The binder covered a surface of the bacterial aspartate/glutamate leucyltransferase made up of several β-strands, the loops adjoining them and a neighbouring helix. This surface presented aromatic and aliphatic side chains interspersed with histidines and acidic residues. The binder was a 113-residue nanobody, and numbering runs sequentially along each chain rather than following an antibody scheme.

Target sequence: MDPGHIVKQRFLLTPEHPCSYLARDARTLFLDPREDHSPDTYAALSGVGFRRSGDHLYRPHCDDCRACVATRVPVRQFRMTRRFRRVLARNDDLAMRIEPARYGDEAYALYERYIIERHGEGDMYPPSPDQFRAFLLAEWSDTRFVNAYLGERLVAVAVTDVLASGLSAIYTFFDPSLAERSLGVLSILRQIAVCQHAGLPYLYLGYWIEEADKMRYKTDYRPIELFGKQGWMQHA

Starting nanobody sequence: EVQLVESGGGVVQPGGSLRLSCVASRITIRGHFMAWYRQTPGNQRDWLATIPPGGGAVYADSVKGRFTVSRDNAKNTVYLQMNSLRPEDTALYYCRDSKFGYWGQGTLVTVSS

Folding the sequences together gives this model.
Amino acid sequence: MDPGHIVKQRFLLTPEHPCSYLARDARTLFLDPREDHSPDTYAALSGVGFRRSGDHLYRPHCDDCRACVATRVPVRQFRMTRRFRRVLARNDDLAMRIEPARYGDEAYALYERYIIERHGEGDMYPPSPDQFRAFLLAEWSDTRFVNAYLGERLVAVAVTDVLASGLSAIYTFFDPSLAERSLGVLSILRQIAVCQHAGLPYLYLGYWIEEADKMRYKTDYRPIELFGKQGWMQHA
Amino acid sequence: EVQLVESGGGVVQPGGSLRLSCVASRITIRGHFMAWYRQTPGNQRDWLATIPPGGGAVYADSVKGRFTVSRDNAKNTVYLQMNSLRPEDTALYYCRDSKFGYWGQGTLVTVSS
């Protein structure tokens, strides 16, 4: 880890505990909750594999396991595939807008419907306006919504944090009745395009675990970089 | 409505022990960072401990070695075991869901001789 900017920060390391994903022990490193969570700190920590979850900045720091790795797409080298071009073409009737992140009735209604219809028993259930604000609209982050509209109707929101080094994809929610449009894939492609237009080098996609089916999709965006002990390494 | 309900507070002599519980309803805490805070009148809430989804809590220096946080995800509950209590531990104790920012109502702990 290059601690240059972040050397002054206090970090907490958990003792070993059961891993949430695999049958092995894990440890979690996170920024002391009492430290100032500035945009500069967030950007620096993202560059060394931290992610935010609500108001916490954390990363895996397991003694012997390297299965859970932070990922980012170097967007200047991004390879557009036939599959991705088809997703873009299928959705060429949607208008994209980048808007300030804030609570609003239409965005919340979409968020609520997405969670209720996708996972009534999941970690995000039940949705609430307070959950929306706390999870998506952290006060110390520069958060944007990359919105997709069918006519005037909001059908997808990609919640992304703006960093000096790129965008960090936080959460995506969309109209579940439009499953055939692949709005989750579309949202990632749109964030890549935003990075490209803004001259930002990376889209951070969160953690990837090869053994976990839910996370395999992240390596579909090529090239992808994985954060290991020796820094960011391209995964072909 | 989402609720975090703390219980187990009470009056205890210095050197004593208490076990606090925080039961969550209408929210599943399995994947969440959970935390304990305390507050004395006229002051801001003080962070005491955080426990990641998988366990392995970390503590503020003032309570390290005396307080232990655990979680039982099947019961949707977080615990705070408080040992070697001191008069300065007298406070209203709050459970927090750090992922979504929910707070409990608090449970009062009084340590007096």

All structures and outcomes described here were computed, reflecting a predicted picture of the interface rather than any laboratory measurement.

In the starting design, framework Trp47 rested against target Leu12, Pro33 and Arg34. Phe33 in CDR1 and Thr50, Pro52 and Val58 in CDR2 lay over the strand region. In CDR3, Arg96 formed a salt bridge with target Asp55, while Phe100 contacted target Met124, Gln131 and Phe135. This design served as the initial lead, and each variant was built on and compared with the current lead.

The CDR3 mutation p.Tyr102Ser was predicted to impair binding severely. Tyr102 had hydrogen-bonded to target Ser128, whereas the serine variant could not be placed reliably on the target. Serine retains a hydroxyl, so the loss of the ring's reach and surface was the likelier cause.

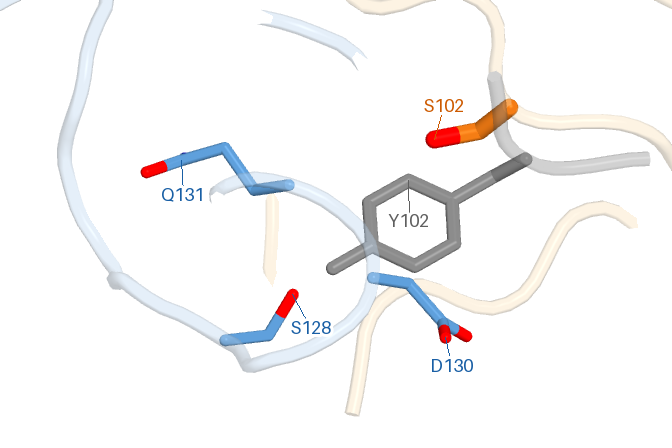
The p.Tyr102Ser site beside target Ser128, Asp130 and Gln131, with the old side chain in gray, the new one in orange and target residues in blue. The close-ups each come from a single predicted structure, whose polar contacts are dashed; only those that persist from model to model count as bonds in the text.

With p.Ala57Gly in CDR2 and p.Phe100Ile in CDR3, predicted affinity fell, and the binding mode became uncertain. Ala57 had only grazed target Pro15, while Phe100 had lain against target Met124, Gln131 and Phe135. Isoleucine may have covered that patch less well than a flat ring, although added flexibility from the glycine could also have contributed.

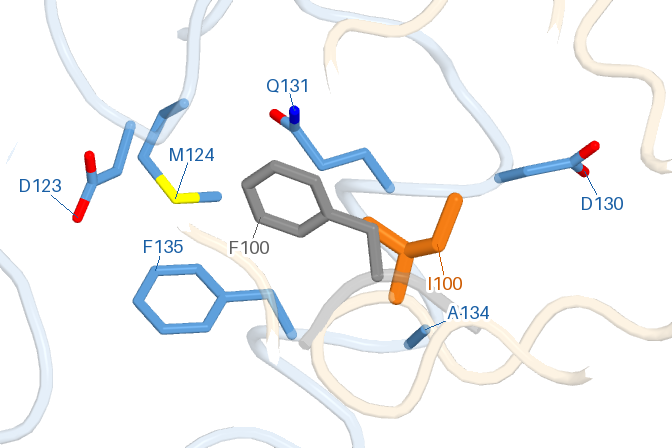
The p.Phe100Ile site with target Met124, Gln131, Ala134 and Phe135.

Combining p.Gly55His in CDR2 with p.Ser98Asn in CDR3 was expected to reduce affinity. Position 55 exchanged a marginal contact with target His17 for one with Glu16. Ser98 had brushed target Gly54, Asp55 and His56, and asparagine brushed only His56. Binder Phe33 gained contact with target Thr14 as Val58 lost it, and the salt bridge from binder Asp61 to target Arg10 disappeared. The larger side chains may have shifted the binder without adding firm contacts of their own.

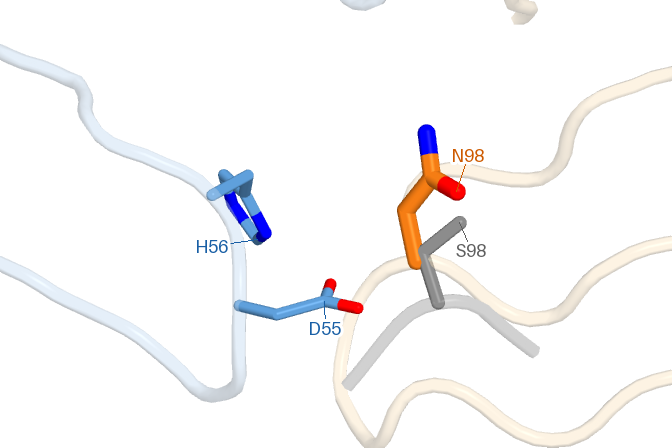
The p.Ser98Asn site with target Asp55 and His56.

A variant carrying p.Pro52Met and p.Gly54Asn in CDR2 and p.Tyr102Phe in CDR3 was predicted to improve binding and became the current lead. Pro52 had contacted target Thr14, whereas the longer methionine reached His17, Thr28 and Phe30. Gly54 had scarcely met the target, but asparagine hydrogen-bonded to its His17, Ser20 and Pro18 backbone. Phe102 gave up the hydrogen bond to target Ser128 and lay against helical Asp130, Gln131 and Ala134. Elsewhere, binder Phe33 lost target Thr28 and Thr50 lost target Phe30, while Thr50 and Ser98 both gained hydrogen bonds to target His56. No single mutation could be credited, but the hydroxyl at position 102 appeared dispensable in this setting.

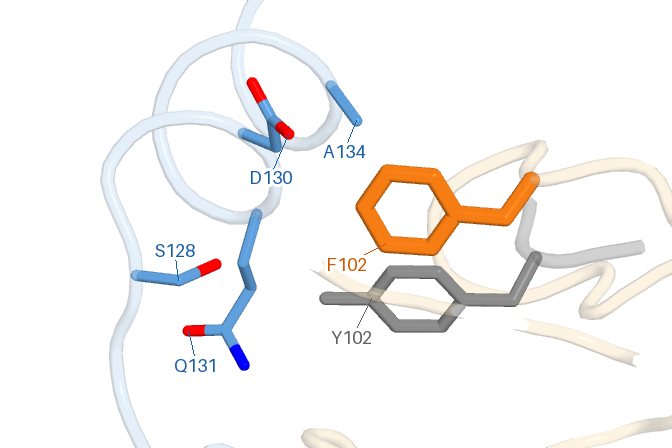
The p.Tyr102Phe site with target Ser128, Asp130, Gln131 and Ala134.

Predicted affinity decreased sharply with p.Gly31Asn and p.Phe33Glu in CDR1 together with p.Thr50Glu in CDR2. No dependable complex was obtained. In the current lead, Gly31 lightly touched target Asp123, Phe33 nestled against target Phe30, Ser53, His56 and Tyr58, and Thr50 hydrogen-bonded to His56. Burying carboxylates against this largely aromatic patch was probably costly, although the mutations were not separated.

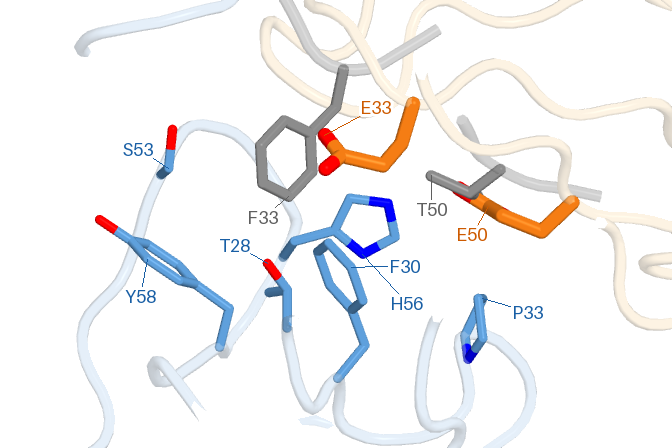
The p.Phe33Glu and p.Thr50Glu sites with target Phe30, Ser53, His56 and Tyr58.

On its own, p.Thr50Asp was predicted to be damaging. Threonine had both packed against and hydrogen-bonded to target His56, but aspartate only skimmed His56 and Pro33. Binder His32 also lost its hydrogen bond to the backbone of target Asp123. The site seemed to suit a small neutral hydroxyl side chain better than an acid.

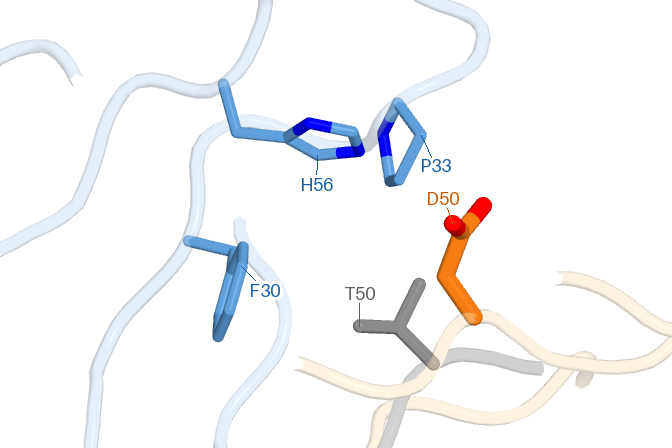
The p.Thr50Asp site with target Phe30, Pro33 and His56.

The combination of p.Phe33Leu, p.Gly56Tyr and p.Ser98Lys, spanning all three CDRs, was expected to reduce affinity greatly. The predicted placement was unreliable, so the new contacts could not be read. The mutations removed the ring that met target Phe30 and Tyr58, added bulk where glycine had bordered target Thr14 and His17, and replaced the serine bonded to target His56. Any of these could have been responsible.

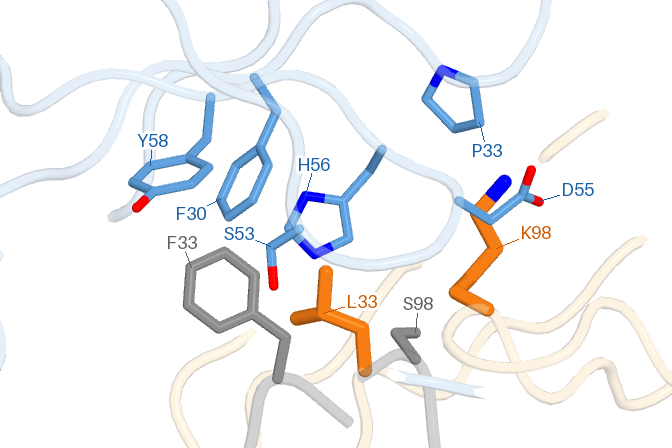
The p.Phe33Leu and p.Ser98Lys sites with target Phe30, Asp55, His56 and Tyr58.

With p.Tyr59Arg in CDR2, predicted affinity rose, and the mutation was carried forward. Both tyrosine and arginine made only glancing contact with target Leu12, so the contacts did not explain the gain.

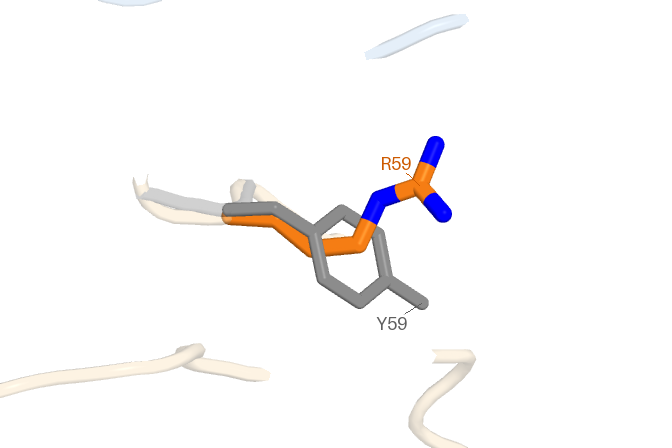
The p.Tyr59Arg site, with no target residue close enough to be drawn.

The mutation p.Met52Arg was predicted to be strongly damaging. Arginine preserved methionine's contacts with target His17, Thr28 and Phe30 and even added hydrogen bonds to Ser20 and Thr28. These bonds may not have repaid the cost of stripping water from a charged group with no acidic partner.

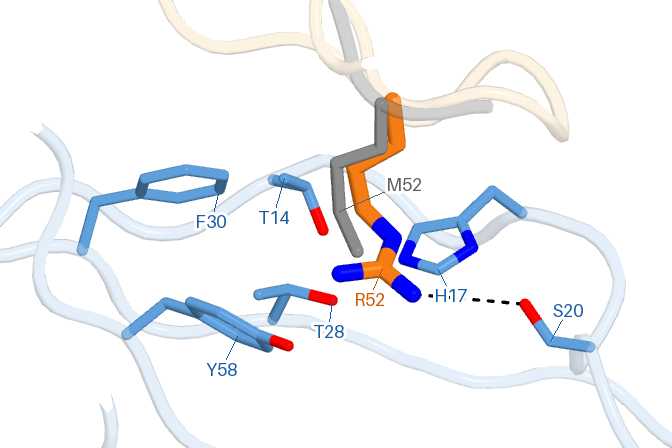
The p.Met52Arg site with target His17, Ser20, Thr28 and Phe30.

Pairing p.Asn54Met with p.Gly56Ser was predicted to impair binding. Methionine touched target His17 but could not reproduce asparagine's hydrogen bonds to His17, Ser20 and the Pro18 backbone. Serine made more contact than glycine, meeting His17 and bonding to the backbone of target Pro15, which apparently did not compensate.

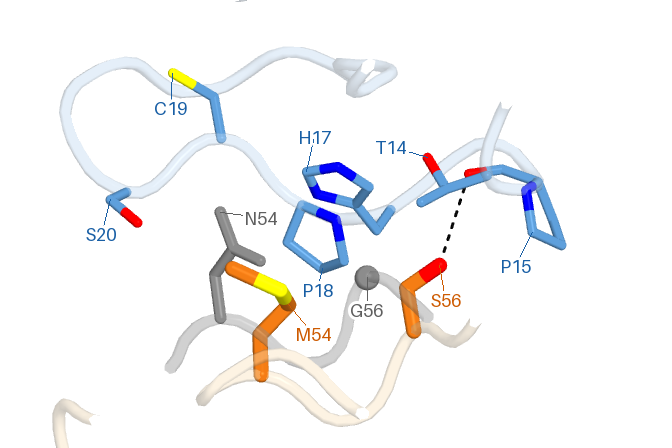
The p.Asn54Met and p.Gly56Ser sites with target Pro15, His17, Pro18 and Ser20.

For p.Asn54Arg, predicted affinity decreased. Arginine leaned on target Pro18 and formed none of asparagine's hydrogen bonds. Binder Met52 gained contact with target Thr14, but the Ser98 bond to target His56 and the Lys99 salt bridge to target Asp123 were lost. Together with the methionine variant, this suggested that the target loop preferred a short amide, able to both donate and accept hydrogen bonds.

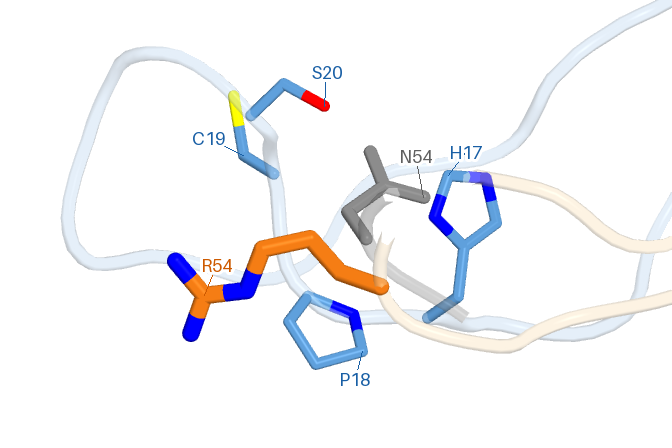
The p.Asn54Arg site with target His17, Pro18, Cys19 and Ser20.

The single mutation p.Phe33His was expected to reduce affinity. Histidine kept contact with target Phe30, His56 and Tyr58 but no longer reached Ser53. A smaller, more polar ring probably filled this site less well, consistent with the earlier variants containing glutamate or leucine here.

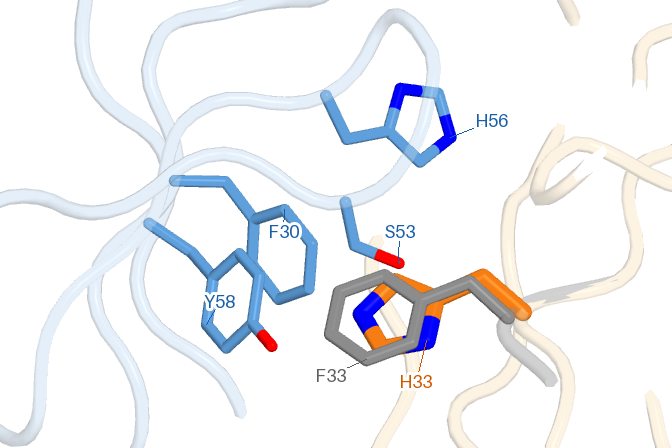
The p.Phe33His site with target Phe30, Ser53, His56 and Tyr58.

Predicted affinity fell steeply with p.Val58Phe. Phenylalanine retained valine's contacts with target Leu12, Thr14 and Phe30 and added Pro33, while binder Thr50 lost its hydrogen bond to target His56. The ring was probably too large for the site and disturbed its neighbours.

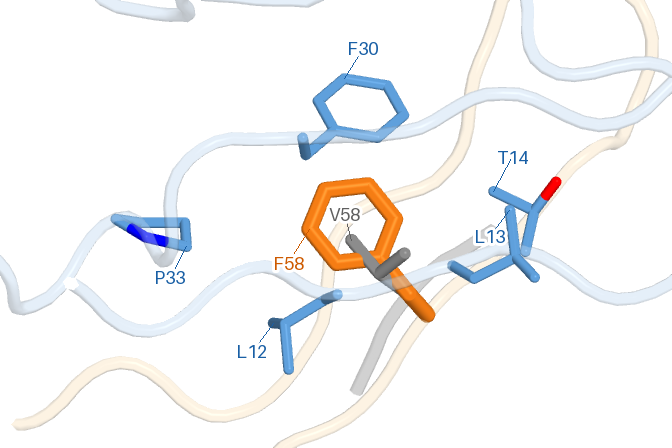
The p.Val58Phe site with target Leu12, Thr14, Phe30 and Pro33.

The CDR1 mutations p.Arg26Tyr and p.Thr28Ser were together predicted to be advantageous, and both entered the current lead. Arg26 had grazed target Pro126, and tyrosine made no persistent target contact. Serine, like threonine, only brushed target Tyr125 and Pro126. These peripheral contacts offered no clear reason for the improvement.

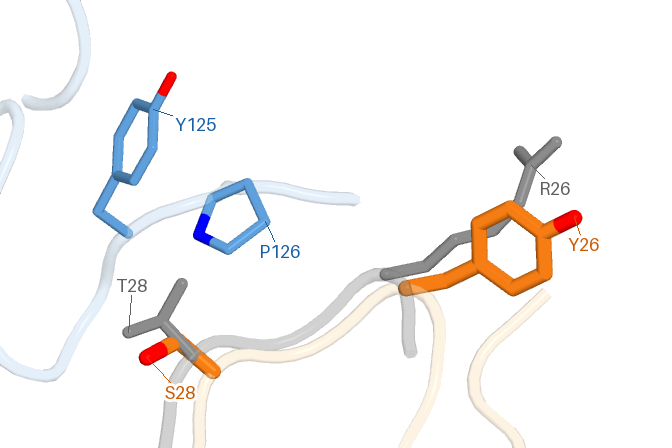
The p.Arg26Tyr and p.Thr28Ser sites with target Tyr125 and Pro126.

In CDR3, p.Arg96Tyr was predicted to impair binding markedly. The salt bridge to target Asp55 gave way to a neutral hydrogen bond and packing against the same residue. Binder Lys99 moved from target Met124 to Phe135, and Phe102 lost target Ala134. Charge pairing with Asp55 thus appeared important, perhaps also for positioning the rest of the loop.

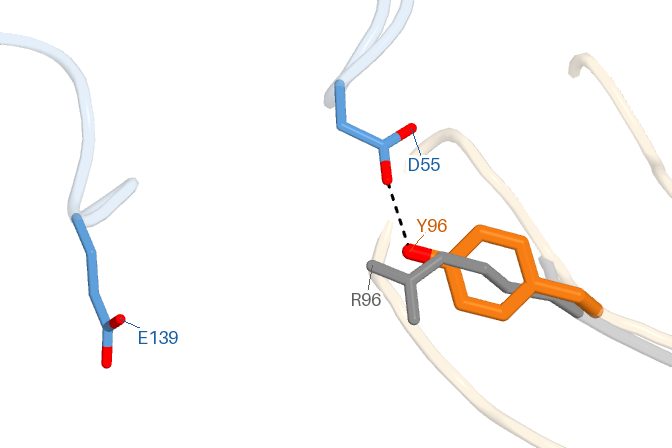
The p.Arg96Tyr site with target Asp55 and Glu139.

The best design overall carried p.Arg26Tyr, p.Thr28Ser, p.Pro52Met, p.Gly54Asn, p.Tyr59Arg and p.Tyr102Phe. Its interface was modelled with confidence, and its predicted affinity was far higher than that of the starting nanobody.

Final nanobody sequence: EVQLVESGGGVVQPGGSLRLSCVASYISIRGHFMAWYRQTPGNQRDWLATIMPNGGAVRADSVKGRFTVSRDNAKNTVYLQMNSLRPEDTALYYCRDSKFGFWGQGTLVTVSS

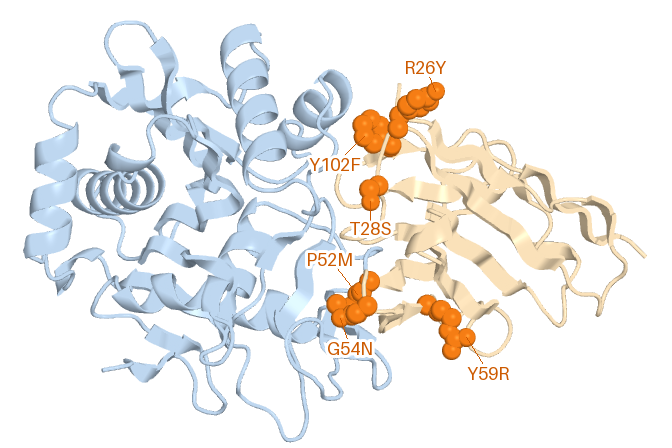
The final complex, with the target in pale blue, the binder in pale orange and side chains that differ from the start as orange spheres.

Taken together, the predictions favored uncharged, closely fitting side chains over the target's strands: Phe33 against target Phe30 and Tyr58, Met52 against target His17, Thr28 and Phe30, and a compact Val58 against target Leu12 and Thr14. Binder Trp47 also contributed contacts but was never varied. Short polar residues suited the nearby hydrogen-bonding groups, with Thr50 and Ser98 at target His56 and Asn54 at the His17–Ser20 loop. The target helix favored aromatic rings at binder positions 100 and 102. Positive charge fitted where it met an acid, as with Arg96 at target Asp55 and the unvaried Lys99 at target Asp123. The predictions argued against charge at positions 50, 52 and 54, a more polar residue at 33, bulk at 58, a small side chain at 102 and loss of the arginine at 96. Additional contacts did not in themselves signal better predicted binding, and the evidence for positions 98 and 100 came only from combined mutations.